An arginine stood between prolines, in a loop along the edge of our site on the chemotaxis protein CheW from Methanomicrobiales. Beside that loop ran strands offering both greasy side chains and backbone for hydrogen bonding. Nobody measured binding here; every structure and every outcome came from a prediction model.

The target's sequence was: MDGYIEIVDFELGGEHYALDIHLVREIVEMKPITEIPRTPPYIKGIMNLRGEITTILSLNELLSVPEKMDGDRKIIVLVPETSQGSNVGMIVDDVHSVMHVPESDIDLSREGYGDEVTDYLRGIIKIRREGGGEEDELTSLILWLDMKRLLENFFADAART

The starting minibinder, 63 residues long, was: GKEKVEVNIERKKGILKIKFISGNSPAIVQIEKLSPEEVKELLERISKEQNIEIILKSFKVIQ

The predicted pose of the binder on its target:
């Protein structure tokens, strides 16, 4: 029996990332965000989503990744269980597709991929693509995020004060 | 008409925890201490920009 994961492929700073689809409640277009003063830079503010007030975070800021403002930015709204029962949405540079990834395509070793982002990875997804008229193998890498671990640091900072 | 959103504010050790109660799950923001005027201005701005009516349900100080 082969294992697989289902993920949402999205972009931050020109790199591809993955988030488990079961953590996603919905993906919405950017709408006006009301800024909240004296918050950490990754808190962009709040947004009214059809009567539900939602806290909006910048995933770029959380991961210290430069923003790409020329894309079609989206908000990935998380299921509340991932964010300790609160409504949270994450701004990302772009959202691509839902993918069905065999576990055999996932490298659970995170060595060699750099500094801060590596601390929040569950693994690296390796995607091979077929070329045009001739076989042209190009391995694309997708960085698989551990969203629960990422958000634990956000909530842990609040608890220390 | 405008949606009505209840807000609870708790102050603990100089941090304000603002809880917006709407729908099935709340939204929570924690910020450094604001003056009473700054809180009023913030809630008014939120009400205007997000097209909601804010009802301040409680304000608690926790030591």
């Amino acid at each position: 029996m082969d294992g697989y994961i289902e993920i949402v492929d999205f972009e931050l700073g020109g790199e591809h990332y993955a988030l488990d689809i079961h953590l996603v409640r919905e993906i919405v277009e950017m709408k006006p965000i009301t800024e909240i003063p004296r918050t950490p830079p990754y808190i962009k503010g709040i947004m009214n989503l059809r009567g539900e007030i939602t806290t909006i975070l910048s995933l770029n800021e959380l991961l210290s990744v430069p923003e790409k403002m020329d894309g079609d930015r989206k908000i990935i709204v998380l299921v509340p269980e991932t964010s300790q029962g609160s409504n949270v949405g994450m701004i990302v540079d772009d959202v691509h597709s839902v993918m069905h990834v065999p576990e055999s395509d996932i490298d659970l070793s995170r060595e060699g991929y750099g500094d801060e982002v590596t601390d929040y990875l569950r693994g690296i997804i390796k995607i091979r693509r077929e070329g045009g008229g001739e076989e042209d193998e190009l391995t694309s890498l997708i960085l698989w995020l551990d969203m629960k671990r990422l958000l634990e640091n956000f909530f842990a900072d609040a608890a220390r004060t | 008409g405008k949606e009505k959103v209840e807000v609870n504010i708790e102050r603990k050790k100089g941090i304000l925890k603002i809880k917006f109660i709407s729908g099935n799950s709340p939204a929570i923001v924690q910020i450094e201490k604001l003056s009473p005027e700054e809180v009023k201005e913030l809630l008014e701005r939120i009400s205007k920009e997000q097209n909601i009516e804010i009802i301040l349900k409680s304000f608690k100080v926790i030591q």

The binder laid its third strand against the target's T55 and N87, and its helix along the target's T34 to R38. A script made swaps in the binder, and each candidate faced the incumbent, the best design up to then.

We began with F20W/K33M. The binder's F20, in its second strand, rested on the target's I46 and I53, while its loop residue K33 hydrogen-bonded to the target's R38 through the backbone. For the complex, this was predicted to be a strongly affinity-reducing change. Methionine kept that bond and tryptophan also reached the target's I36, but the binder's I28 lost its backbone bond to the target's T55. Perhaps the larger ring nudged the neighbouring strand aside.

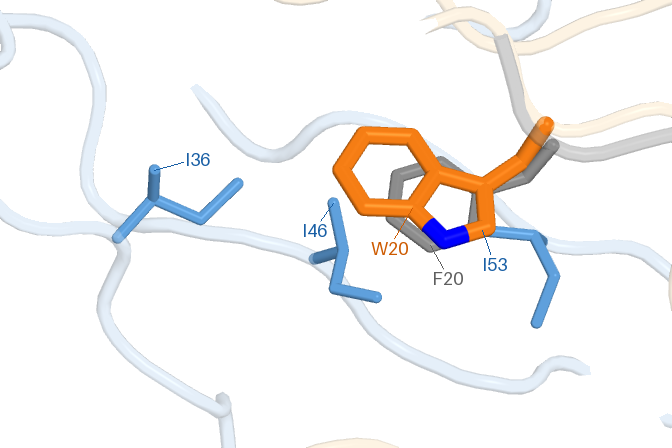
F20W beside the target's I36, I46 and I53, with the old side chain gray, the new one orange and target residues blue. Only one of the repeated predictions is pictured each time, with dashes for its possible hydrogen bonds; the description keeps to bonds found in a majority of the models.

Next came S25Q/L42Q. S25, opening the third strand, touched the target's P80 and N87, and the helical L42 covered the target's I36 and P37. The variant's predicted affinity decreased. Q25 kept the serine's contacts, but Q42 lost the target's I36. A polar amide probably made a poor cover for that greasy spot.

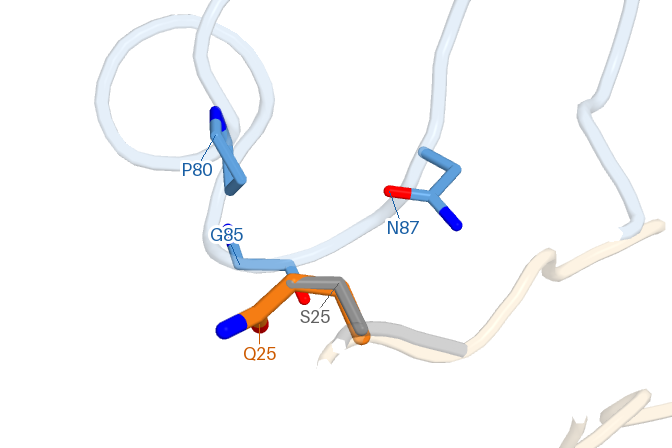
S25Q with the target's P80, G85 and N87.

L42F/I46S changed that same leucine and the binder's I46, which sat a helical turn away against the target's T34 and I46. With the incumbent as reference, the prediction came back worse. Phenylalanine spread from the target's T34 to P37, but serine only grazed the isoleucine's former partners. The extra ring may not have repaid that lost hydrophobic packing.

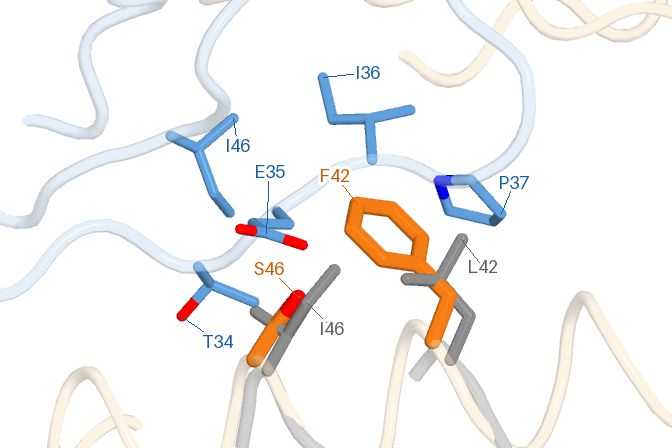
L42F/I46S with the target's T34, E35, I36, P37 and I46.

In S22T/N24G/E38I, the binder's S22 had touched the target's E52 and bonded to its I53 backbone, N24 had bonded to that E52 from a loop, and the helical E38 had formed a salt bridge with the target's R38. Against the incumbent, the swaps were predicted to leave a poorer binder. Threonine leaned on the target's I53, while glycine and isoleucine found no lasting partner. Losing the charge pair was one plausible cost.

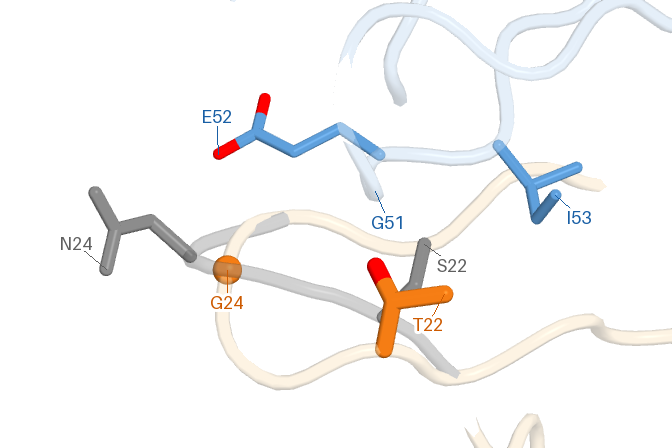
S22T/N24G with the target's G51, E52 and I53.

K13A/P26A replaced a loop lysine with no stable target contact and a strand proline paired, backbone to backbone, with the target's N87. Adding these swaps was expected to make binding weaker. Alanine kept the pairing, and neighbouring hydrogen bonds reshuffled. The contacts offered no clear explanation.

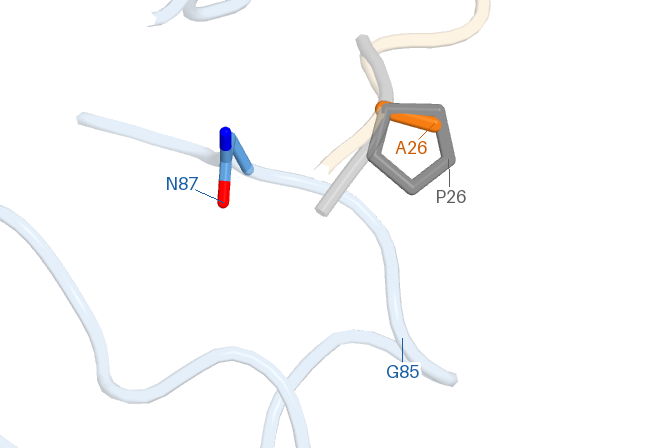
P26A with the target's G85 and N87.

K13L/S22Q/L34A revisited that lysine and the serine by the target's E52 and I53, and changed L34, a loop residue lying against the target's P37 and R38. The binder's modelled hold was much weaker. L13 brushed the target's T161, Q22 shifted to its G51, and A34 scarcely reached its R38. I suspected that alanine left the arginine's loop poorly covered.

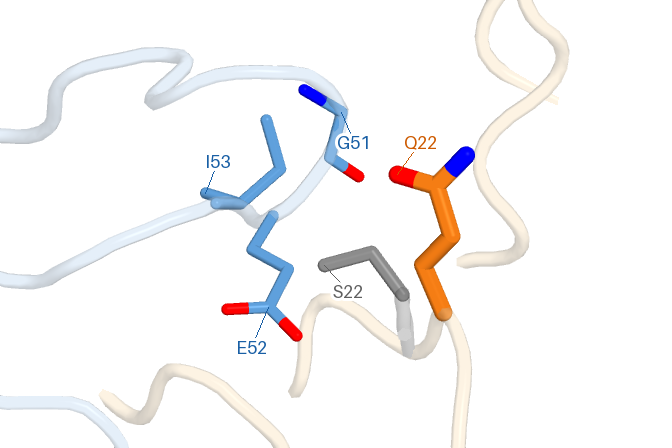
S22Q with the target's G51, E52 and I53.

G23Y/L34A/R45L shortened that leucine too. G23 skimmed the target's G51 and E52 from a loop, and the helical R45 touched the target's T34 and bonded to its E35 backbone. The prediction made this a strongly affinity-reducing change. Tyrosine found no steady partner, A34 again made little contact, and L45 kept the target's T34 without the hydrogen bond. Giving up glycine's flexibility in a turn could also have mattered.

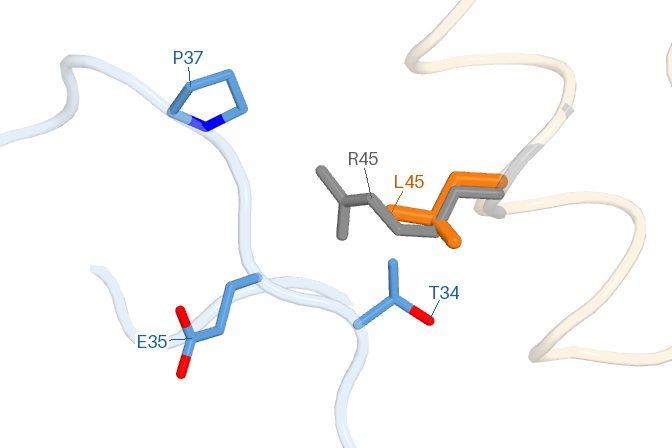
R45L with the target's T34, E35 and P37.

Then came N24E/I31K. N24 had its backbone bond to the target's E52, and I31, in the third strand, sat against the target's I36 and T39. Computed affinity decreased sharply. E24 lost that bond, and K31, though bonded to the backbone of the target's P37 and R38, brought its positive charge close to the arginine. Like charges probably repelled, possibly at both sites.

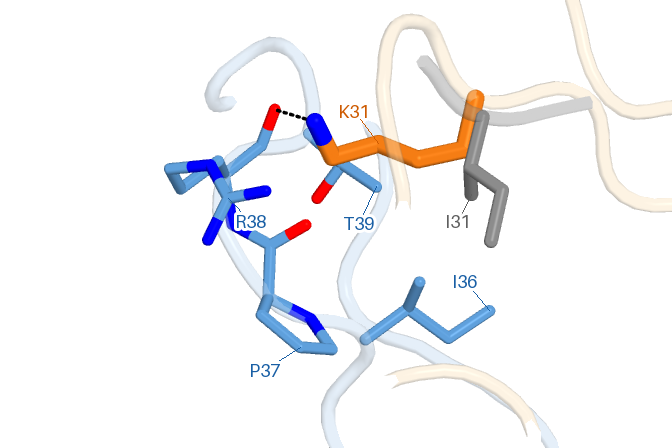
I31K with the target's I36, P37, R38 and T39.

N24T/L42F/E49K changed the asparagine by the target's E52, the leucine over its I36 and P37, and the helical E49, which hydrogen-bonded to the target's T34. Compared with the incumbent, still the starting design, the predicted result was worse. T24 added a bond to the glutamate and F42 kept the leucine's partners, but K49 only leaned on the threonine. Lysine cannot accept a hydrogen bond as glutamate does, which may have contributed.

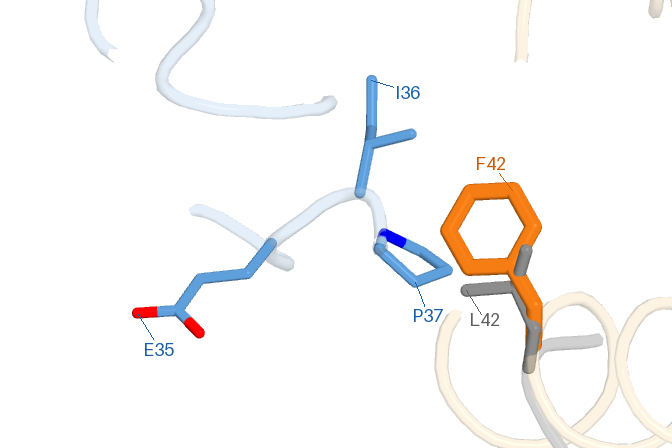
L42F with the target's E35, I36 and P37.

S22V/P26V/I31A changed the serine bonded to the target's I53, the proline paired with its N87, and the isoleucine against its I36 and T39. Against the incumbent, this was predicted to leave a better binder, and the candidate took its place. V22 gave up the hydrogen bond, V26 kept the pairing, and A31 only brushed the target's loop. Nearby, the binder's S25 now met the target's E52, and I28 bonded to its S86. Valine favors strands and alanine may have eased crowding, but no swap could be credited alone.

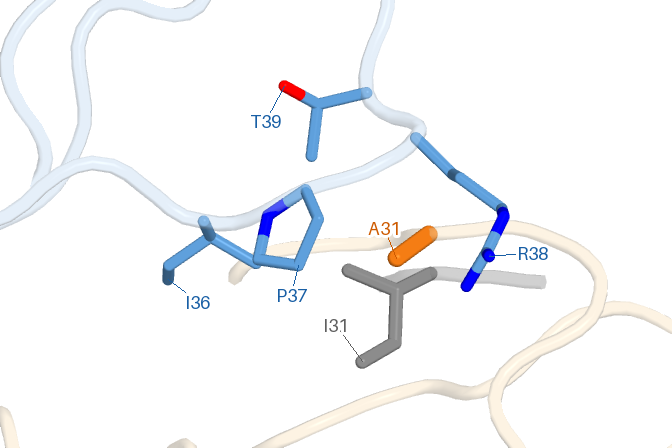
I31A with the target's I36, P37, R38 and T39.

On that background came V5I/K33R/E49P. V5, in the first strand, touched the target's I53, K33 had its backbone bond to the target's R38, and E49 bonded to its T34. Adding these swaps was expected to make binding far weaker. The model could not place the binder with confidence, so I had no contacts to read. Proline disrupts helices, making it a suspect.

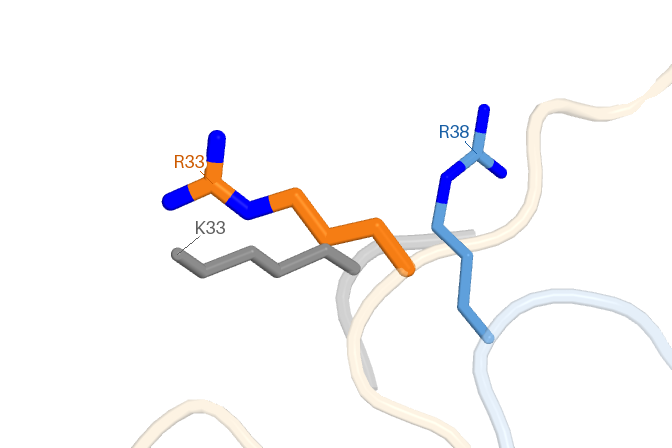
K33R with the target's R38.

In E3W/K17R/A27L, the binder's loop residue E3 had touched the target's G51, K17 in the second strand had grazed its D157 and T161, and A27 in the third had nestled against its I53 and T54. The predicted hold was far weaker. W3 reached the target's R50 and G51, R17 made no lasting contact, and L27 kept only the isoleucine. The backbone bonds to the target's N87 and T55 vanished on either side of it, suggesting that leucine wedged the strand away.

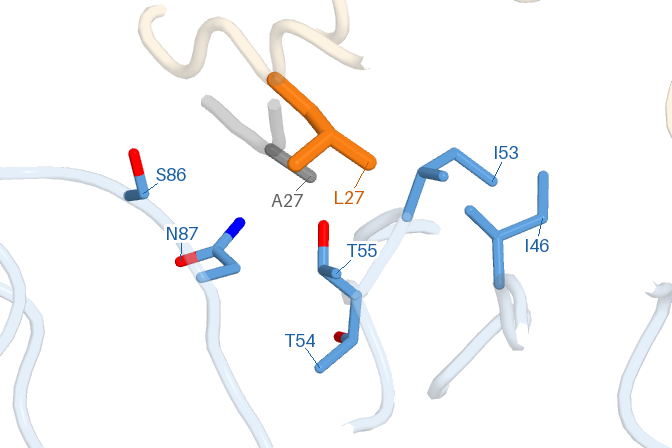
A27L with the target's I46, I53, T54, T55, S86 and N87.

S25H/E49R altered the serine now touching the target's E52 and bonded to its N87, along with the glutamate bonded to its T34. This was modelled as a strongly affinity-reducing change. Histidine bonded to the target's E52 in place of N87, R49 hardly met its T34, and the binder's R45 let go of that threonine too. Neighbouring arginines on the helix may have repelled each other.

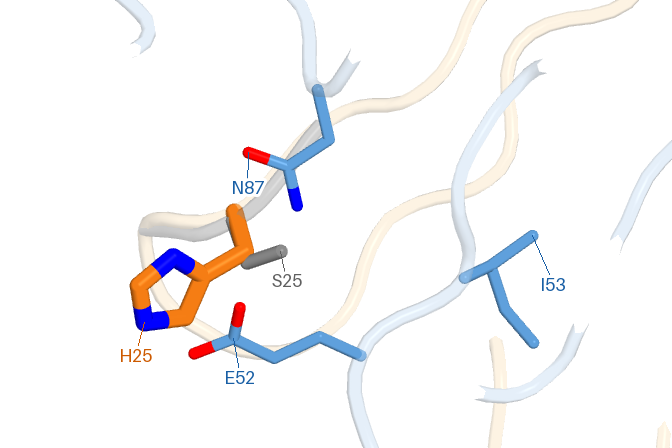
S25H with the target's E52, I53 and N87.

I9L/A31Q changed a first-strand isoleucine without steady target contact and the alanine skimming the target's I36 to T39. Predicted affinity fell steeply. L9 stayed off the interface, while Q31 pressed against the target's I36 and T39, and the binder's R45 lost the target's T34. Like lysine earlier, glutamine may have been too long and polar here, though a disturbed binder core remained possible.

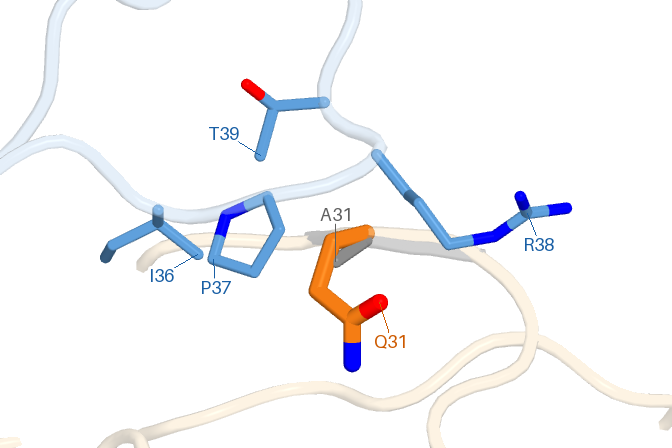
A31Q with the target's I36, P37, R38 and T39.

V22Y/V26Q/I52S replaced the valine grazing the target's G51, the valine paired with its N87, and a loop isoleucine resting on its N48. Relative to the incumbent, the computed verdict was worse. Y22 settled against the target's G51, Q26 added its G85, and S52 bonded to its N48. Yet the binder's L34 lost the target's R38 and L42 lost its P37, so those gains may have cost packing along the loop.

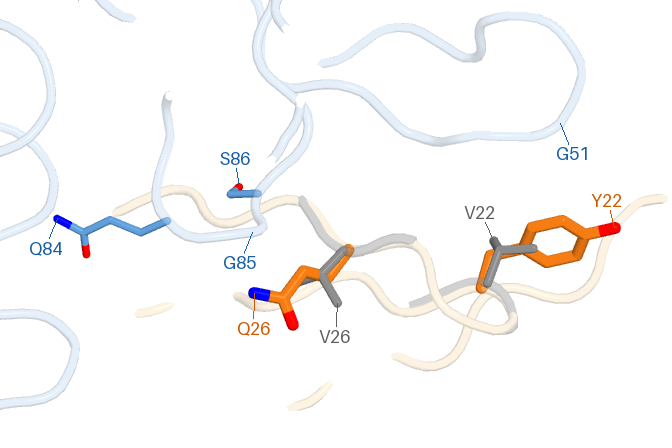
V26Q/V22Y with the target's G51, Q84, G85 and S86.

K17I/Q30P changed the lysine near the target's D157 and T161 and a third-strand glutamine that skimmed its T39 and P40. Against the incumbent, the pair was predicted to leave a better binder, and it was carried forward. I17 only brushed the target's A158, but P30 sat against its I43, and the binder's F20 engaged its I36 and I46. Despite some lost contacts along the third strand, the added hydrophobic packing plausibly helped, though neither swap was tried alone.

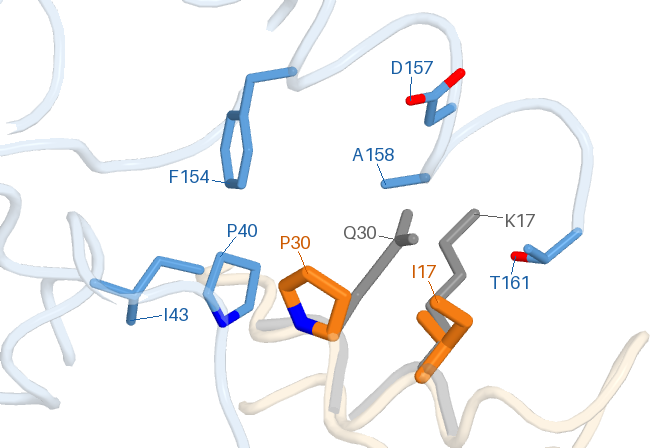
Q30P/K17I with the target's P40, I43, F154, D157, A158 and T161.

P30N/Q50Y replaced that proline against the target's I43 and the helical Q50, which hydrogen-bonded to the target's P32, T34 and N48 and touched its M47. Adding these swaps was expected to make binding weaker. N30 moved to the target's P40 and A158. Y50 kept the bond to the target's T34 and gained its I46 and I53, but lost the bonds to its P32 and N48. Tyrosine probably could not replace an amide that both donates and accepts.

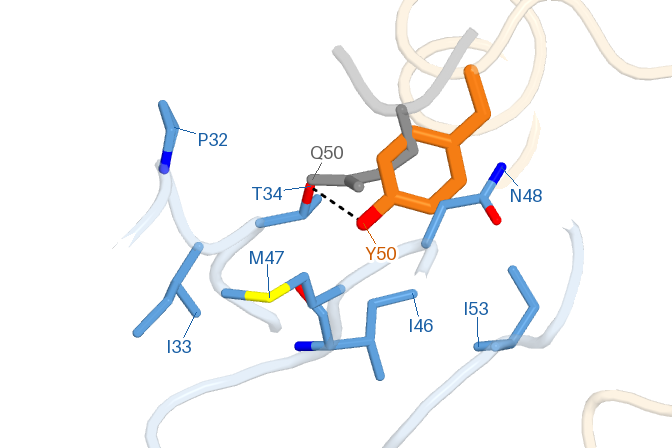
Q50Y with the target's P32, I33, T34, I46, M47, N48 and I53.

The best design therefore carried K17I/S22V/P26V/Q30P/I31A. It was predicted to bind far better than the start, with a confidently modelled interface.

Its sequence was: GKEKVEVNIERKKGILIIKFIVGNSVAIVPAEKLSPEEVKELLERISKEQNIEIILKSFKVIQ

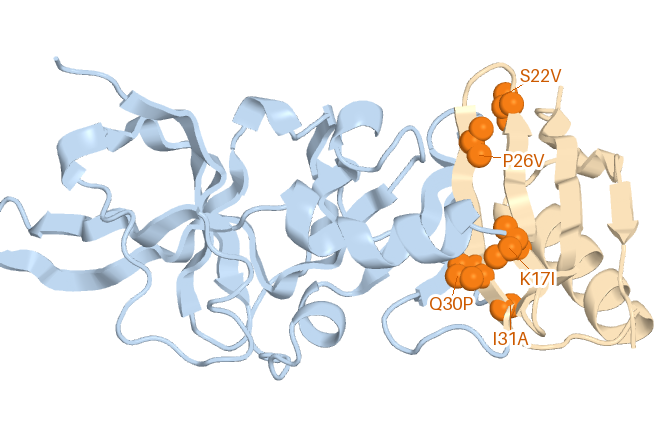
The whole final complex, with the target pale blue, the binder pale orange and side chains differing from the start as orange spheres.

So what did this target want? Since swaps always came in groups, the lessons were inferences. The predictions favored a third strand bonded through its backbone to the target's N87, T55 and R38, with small side chains at binder positions 25, 27 and 31, valine at 26 and proline at 30. They favored hydrophobic cover from the binder's F20, L34, L42 and I46 over the target's I36, P37, I46 and I53. On the helix, they favored E38 opposite the target's R38, with R45, E49 and Q50 hydrogen-bonding around the target's T34. They disfavored extra bulk at binder positions 20 and 27, long polar side chains at 31, trimming 34 or 46, and positive charge or proline at 49.